User: How does this minibinder sit on its target, a GTPase?

Target: MEVKRAYGIYHADGGILGELSYVWGKIRGTAHCALCDITHKGVSMKKEWREMSDNLDFDIELLHLNEQFPELEKITLGKTPCVVVSHGENLEIIVDADDLEECKKSVNSFRETLESALRSALTE

Starting binder: GFELERYYDRPPEELDDGFRRRFEELKDRYRDPDEFLRYLLRYVLDNGLSEEEFVYYFLYYIRDYLN

Predicted complex (target, then binder):
Amino acid sequence: MEVKRAYGIYHADGGILGELSYVWGKIRGTAHCALCDITHKGVSMKKEWREMSDNLDFDIELLHLNEQFPELEKITLGKTPCVVVSHGENLEIIVDADDLEECKKSVNSFRETLESALRSALTE
Amino acid sequence: GFELERYYDRPPEELDDGFRRRFEELKDRYRDPDEFLRYLLRYVLDNGLSEEEFVYYFLYYIRDYLN
Repeated sequence: MEVKRAYGIYHADGGILGELSYVWGKIRGTAHCALCDITHKGVSMKKEWREMSDNLDFDIELLHLNEQFPELEKITLGKTPCVVVSHGENLEIIVDADDLEECKKSVNSFRETLESALRSALTE
Repeated sequence: GFELERYYDRPPEELDDGFRRRFEELKDRYRDPDEFLRYLLRYVLDNGLSEEEFVYYFLYYIRDYLN
């Protein structure tokens, strides 16, 4: 079964003020988002992330909490950060927050985790 | 990515000591990031600065934590 699209869901609100709130919360130790740490260093997207995402066989869209469409939000509520894949008419979380923590901020570790999770999910 | 990235490597046009003092006062008073930012932004707007200037000043003052 072929993946149409993936969604990486940050554990943070989007928009300028949402991003500032997250950044300040992170500095103060009150906010944490493993996916944010994988994709960005500070406020800048990692070059490794751009390169990895460009080489995937499908698009991966990065979304903040308040940027999700309703069906996606229902699936991810209380479960962010995570990665959801769309295949056929289905949405499924295939990489959860604990999986993302185990990536240790590494883009390459994320790629390996994503590919492994896709193999497992799609063969079931 | 983050929308903040477009503000990151720009120095502020001028240093505002009033902003720095208010920043330090509010960060000790308000632990919740949303409350802290709301009051700090209110100060900036009340003093004739724009929301855009606020973002530049804020990122400049916290830049060492962002690296």

Expert: Binder helices 1, 3 and 4 gather around a target helix bearing I16, L17, L20 and W24, while binder F2 nestles among target Y10, E19, C36, H40, V43 and H64. All structures and binding effects here are computed, not measured.

User: Binder E3 touches target I16 and E19, E5 meets S44, Y30 grazes R28, and F54 contacts L20. Does the E3D, E5Q, Y30R, F54L variant hold on more tightly?

Expert: Seemingly not; its predicted grip loosens greatly. No reliable placement emerges, so contacts cannot identify a culprit.

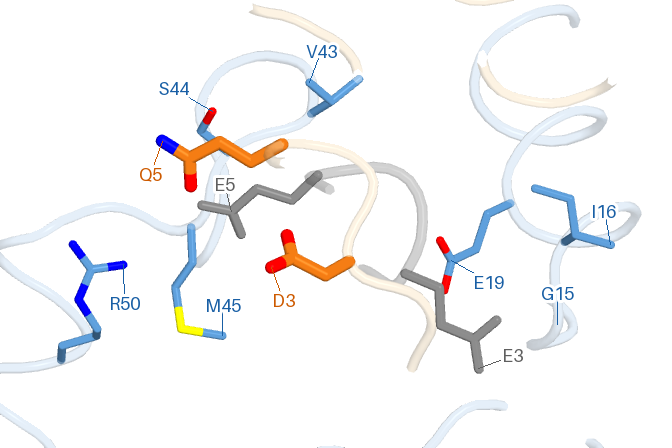
E5Q and E3D near target I16, E19 and S44, with old side chains gray, new ones orange and target residues blue. Only one of the repeated predictions is pictured each time, with dashes for its possible hydrogen bonds; the discussion ignores those that don't recur across predictions.

User: Binder E5 meets target S44, Y7 touches I16, L37 contacts L20 and S21, and F58 spans L20 and W24. Should we anticipate weaker binding from E5D, Y7F, L37A and F58W?

Expert: Yes, much weaker binding is anticipated, with no dependable pose. Resizing both binder neighbors of target L20 may spoil the fit.

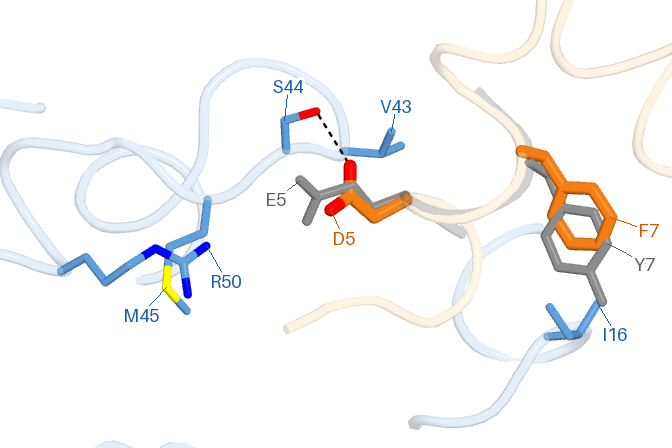
E5D and Y7F near target I16 and S44.

User: Binder E5 and F54 meet target S44 and L20, F36 touches W24, and I62 contacts W24 and I27. Do E5V, F36Y, F54Y and I62N tighten or loosen binding?

Expert: Predicted binding loosens sharply, and the pose is uncertain. Added polar groups plausibly suit this greasy surface poorly.

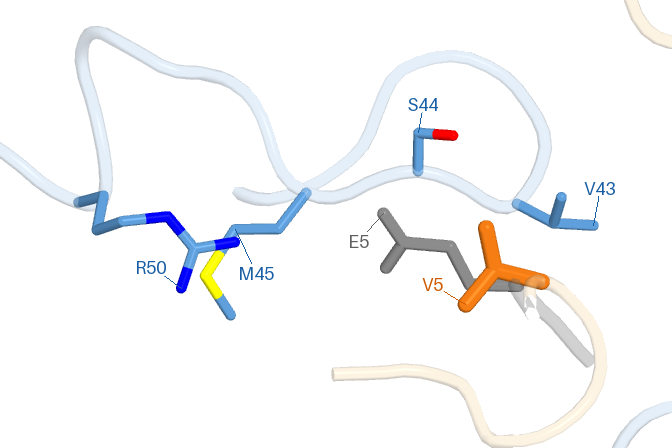
E5V near target V43, S44 and M45.

User: Binder L37 touches target L20 and S21, L41 meets L17, Y65 meets I27, and Y39 has no steady partner. With L37V, Y39E, L41F and Y65E, do we lose affinity?

Expert: No, we gain predicted affinity, and this becomes the current lead. Binder V37 and F54 now join F41 at target L17, E65 retains I27, and binder D28 forms a salt bridge with target R28. Binder L4 and L59 lose target I16 and L20, respectively. Fuller burial of L17 and the charge pair may help, though no mutation is isolated.

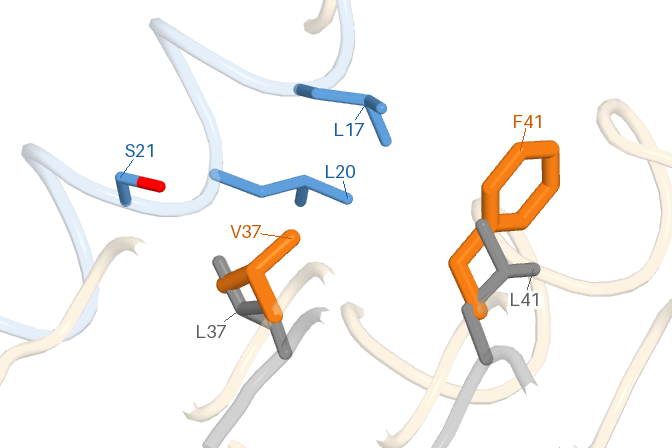
L37V and L41F near target L17, L20 and S21.

User: Binder E5 now touches target V43 and S44, F41 meets L17, F54 spans L17 and L20, and E65 meets I27. Is the E5D, F41L, F54V, E65D variant a poorer binder than the current lead?

Expert: Yes, it is predicted to be poorer. Binder L41 only grazes target L17, V54 loses steady contact, D5 loses V43, and the salt bridge disappears. The shorter side chains probably cannot reach far enough.

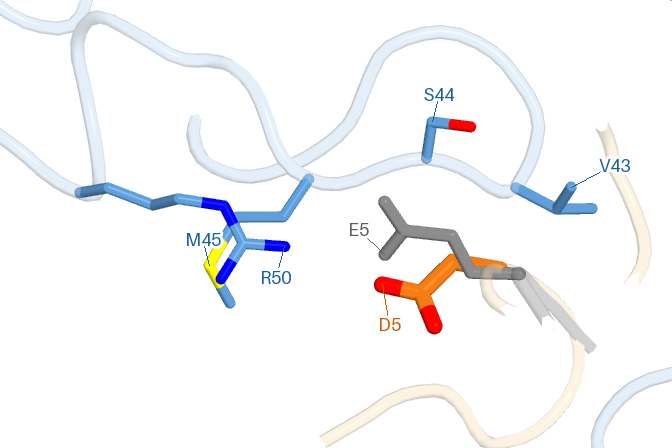
E5D near target V43 and S44.

User: Binder F36 touches target W24, V55 grazes I16 and L20, I62 spans W24 and I27, and E65 meets I27. Do F36L, V55I, I62V and E65T strengthen the hold?

Expert: Seemingly not; the modelled grip is far looser. Binder L36 and V62 keep their partners and I55 reaches target I16, but T65 disengages, F41 loses L17, and F58 loses W24. Coverage of the hydrophobic face apparently thins.

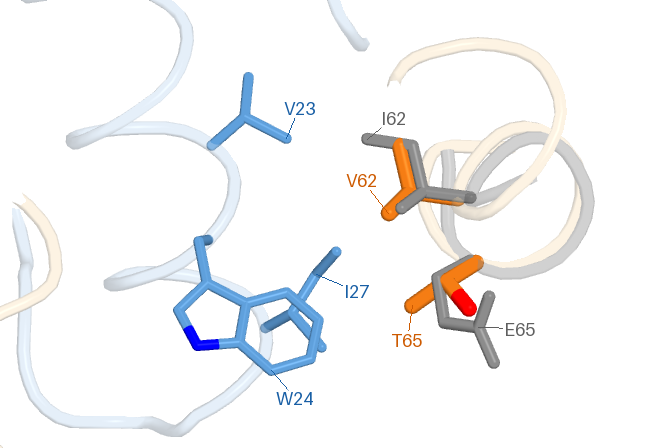
I62V and E65T near target W24 and I27.

User: Binder K27 touches target W24 and hydrogen-bonds through its backbone to R28. V37 meets target L17, L20 and S21, E65 meets I27, and L40 has no steady partner. Would you expect K27F, V37L, L40A and E65Y to weaken binding?

Expert: Yes, much weaker binding is expected. Binder F27 adds contact with target I27 and R28, but L37 loses L17, F23 loses W24, and the salt bridge breaks. Binder R31 approaches target R28, where like charges probably repel.

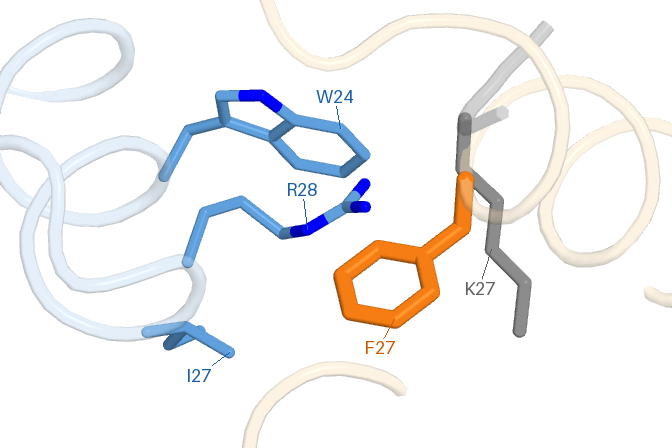
K27F near target W24, I27 and R28.

User: Binder F2 fills its pocket, E3 touches target I16 and E19, E5 meets V43 and S44, and F41 meets L17. With F2Y, E3Y, E5K and F41S, is binding tightened or loosened?

Expert: Greatly loosened, by the look of the prediction. All four new residues merely brush the target, and the salt bridge goes. The pocket may not accommodate tyrosine's hydroxyl, and serine offers target L17 little cover.

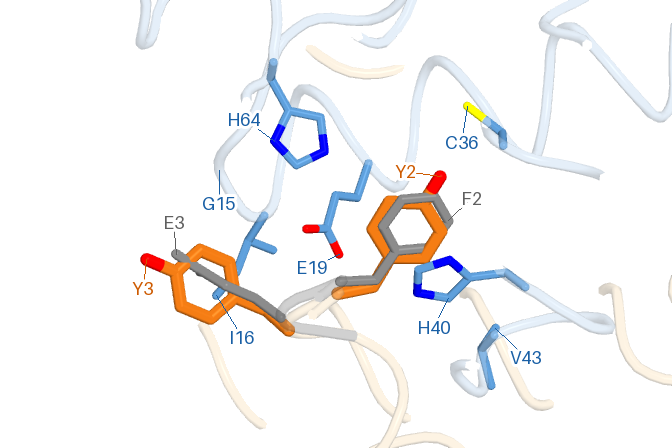
F2Y and E3Y near target I16, E19, H40 and V43.

User: Binder F2 also hydrogen-bonds through its backbone to target H40, and E65 touches I27. Do F2R and E65R cost affinity?

Expert: Yes, predicted affinity falls. Binder R65 keeps target I27, and E51 and V55 gain I16, but R2 makes no lasting contact. A flexible, charged side chain probably cannot replace the pocket's phenyl ring.

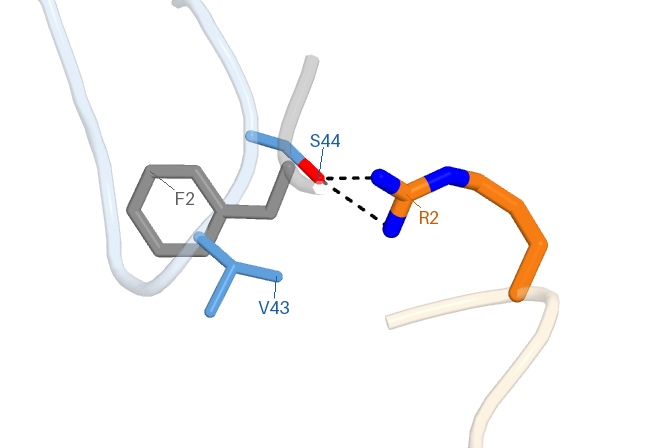
F2R near target V43 and S44, with the old binder overlaid on the new pose.

User: Binder G1 grazes target E19, H40 and M45, and D34 hydrogen-bonds to S21. Is the G1N, D34H variant a poorer binder?

Expert: No, it is predicted to be about equivalent, so the current lead stands. Binder N1 remains peripheral, while H34 touches target S21 and hydrogen-bonds to D13, perhaps trading one polar bond for another.

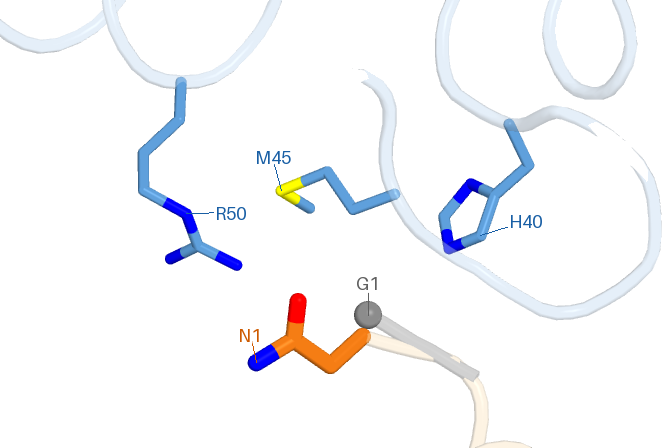
G1N near target H40 and M45.

User: Binder E3 touches target I16 and E19, K27 meets W24 and R28, V55 grazes I16 and L20, and E65 meets I27. Do E3F, K27Y, V55L and E65Y give a firmer hold?

Expert: Seemingly not; the predicted grip slackens greatly. Binder Y27 gains target I27, but the salt bridge and binder D34's bond to target S21 vanish. Binder R31 again crowds target R28, suggesting that aromatics at binder positions 27 and 65 may disturb this charged edge.

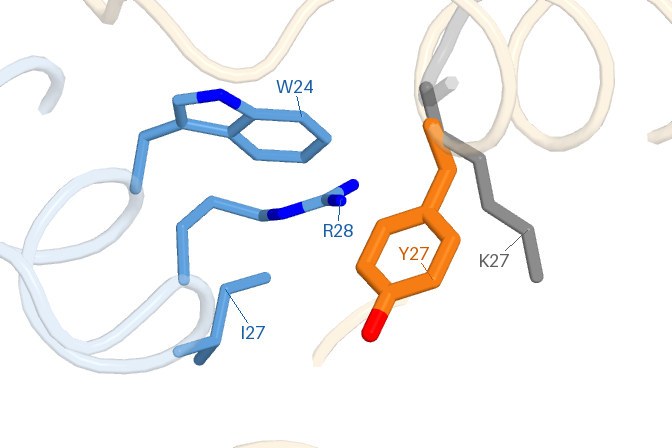
K27Y near target W24, I27 and R28, with the old binder overlaid on the new pose.

User: Binder K27 meets target W24 and R28, D34 bonds to S21, F58 spans L20 and W24, and L66 grazes V23 and G42. Should we anticipate weaker binding with K27F, D34E, F58W and L66E?

Expert: Yes, far weaker binding is anticipated, without a trustworthy pose. Both F58W variants fare badly, hinting at crowding, although other mutations accompany it each time.

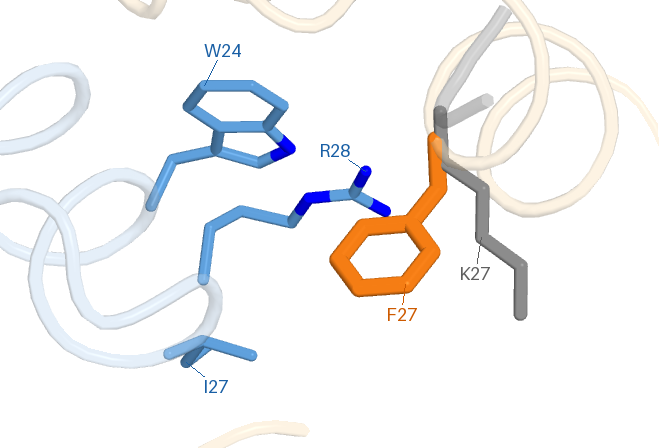
K27F near target W24, I27 and R28.

User: Binder E3 touches target I16 and hydrogen-bonds through its backbone to E19, while V55 grazes I16 and L20. Do E3I and V55A tighten or loosen binding?

Expert: They tighten it in the prediction, making this the current lead. Binder I3 keeps the bond and rests against both target residues, while A55 remains marginal. Binder L4 and E51 gain target I16 and L59 regains L20, though E5 loses V43. Removing a negative charge beside target E19 may help, as may the smaller alanine.

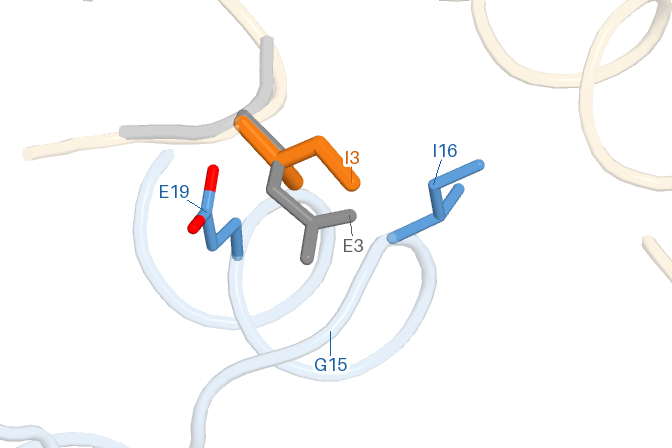
E3I near target G15, I16 and E19.

User: Binder D9 has no steady partner, and L66 touches target V23. Do we lose affinity with D9R and L66I?

Expert: No, predicted affinity is roughly kept, and the current lead stays. Binder R9 remains unengaged and I66 shifts to target G42, suggesting tolerance at these edges.

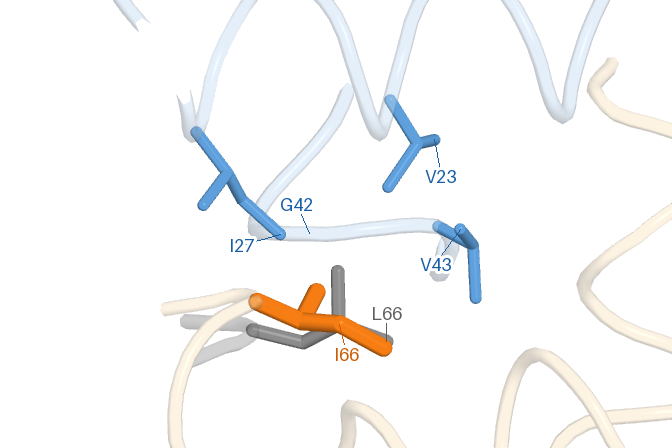
L66I near target V23 and G42.

User: Binder L4 contacts target I16, E19, L20 and V43, and V37 meets L17, L20 and S21. Is the L4Q, V37A variant a poorer binder?

Expert: Yes, far poorer by prediction, with no credible placement. Both mutations remove hydrophobic cover from target L20, a plausible cause.

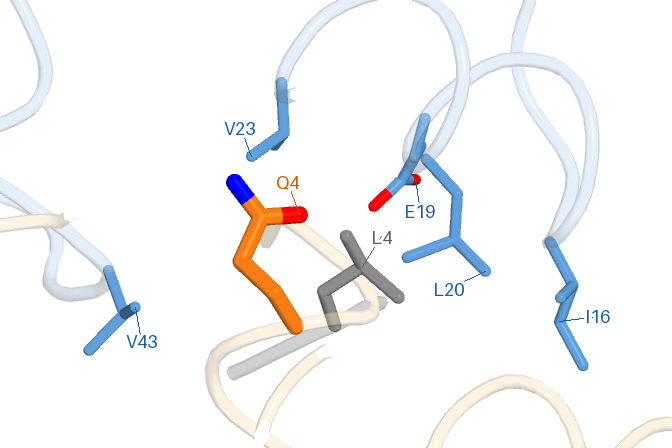
L4Q near target I16, E19, L20 and V43.

User: Binder L4 has those same partners, and F58 spans target L20 and W24. Does the L4F, F58A variant hold more tightly?

Expert: Seemingly not; its computed grip is much looser. Binder F4 adds target V23, but A58 loses W24 and Y7 loses I16. Alanine probably leaves a gap, though the larger F4 could also disturb the fit.

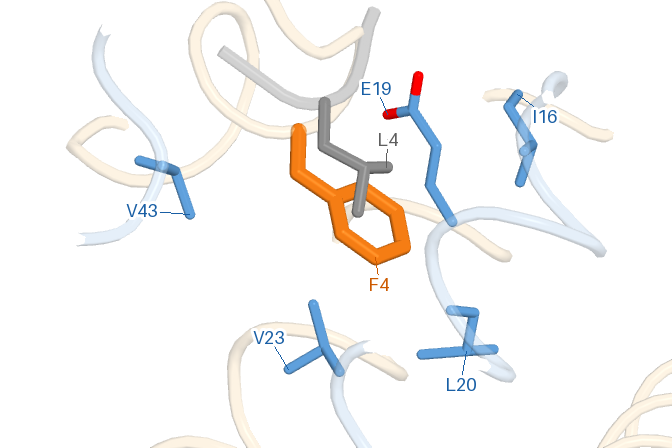
L4F near target I16, L20 and V23.

User: Which design is best overall, and what does this target want?

Expert: The current lead, carrying E3I, L37V, Y39E, L41F, V55A and Y65E, has a confidently modelled interface and far better predicted binding than the start.

Final binder: GFILERYYDRPPEELDDGFRRRFEELKDRYRDPDEFVRELFRYVLDNGLSEEEFAYYFLYYIRDELN

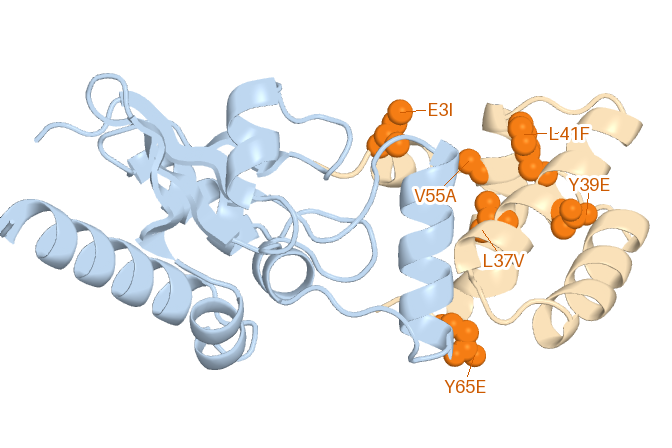
The final complex, with the target pale blue, the binder pale orange and side chains differing from the start as orange spheres.

The predictions favor close-fitting hydrophobic side chains on the binder: F2 in the pocket by target H40, I3 and L4 around target I16 and E19, V37, F41 and F54 over target L17, and F36, F58 and I62 around target W24, with L4, V37, F54 and F58 also covering L20. They favor an acidic edge too, with binder D28 paired to target R28 and E65 beside target I27.

With the caveat that mutations come in groups, they disfavor polar replacements at binder positions 2 and 4, alanine at 37, shrinking 41 or 54, resizing 58, and aromatics at 27.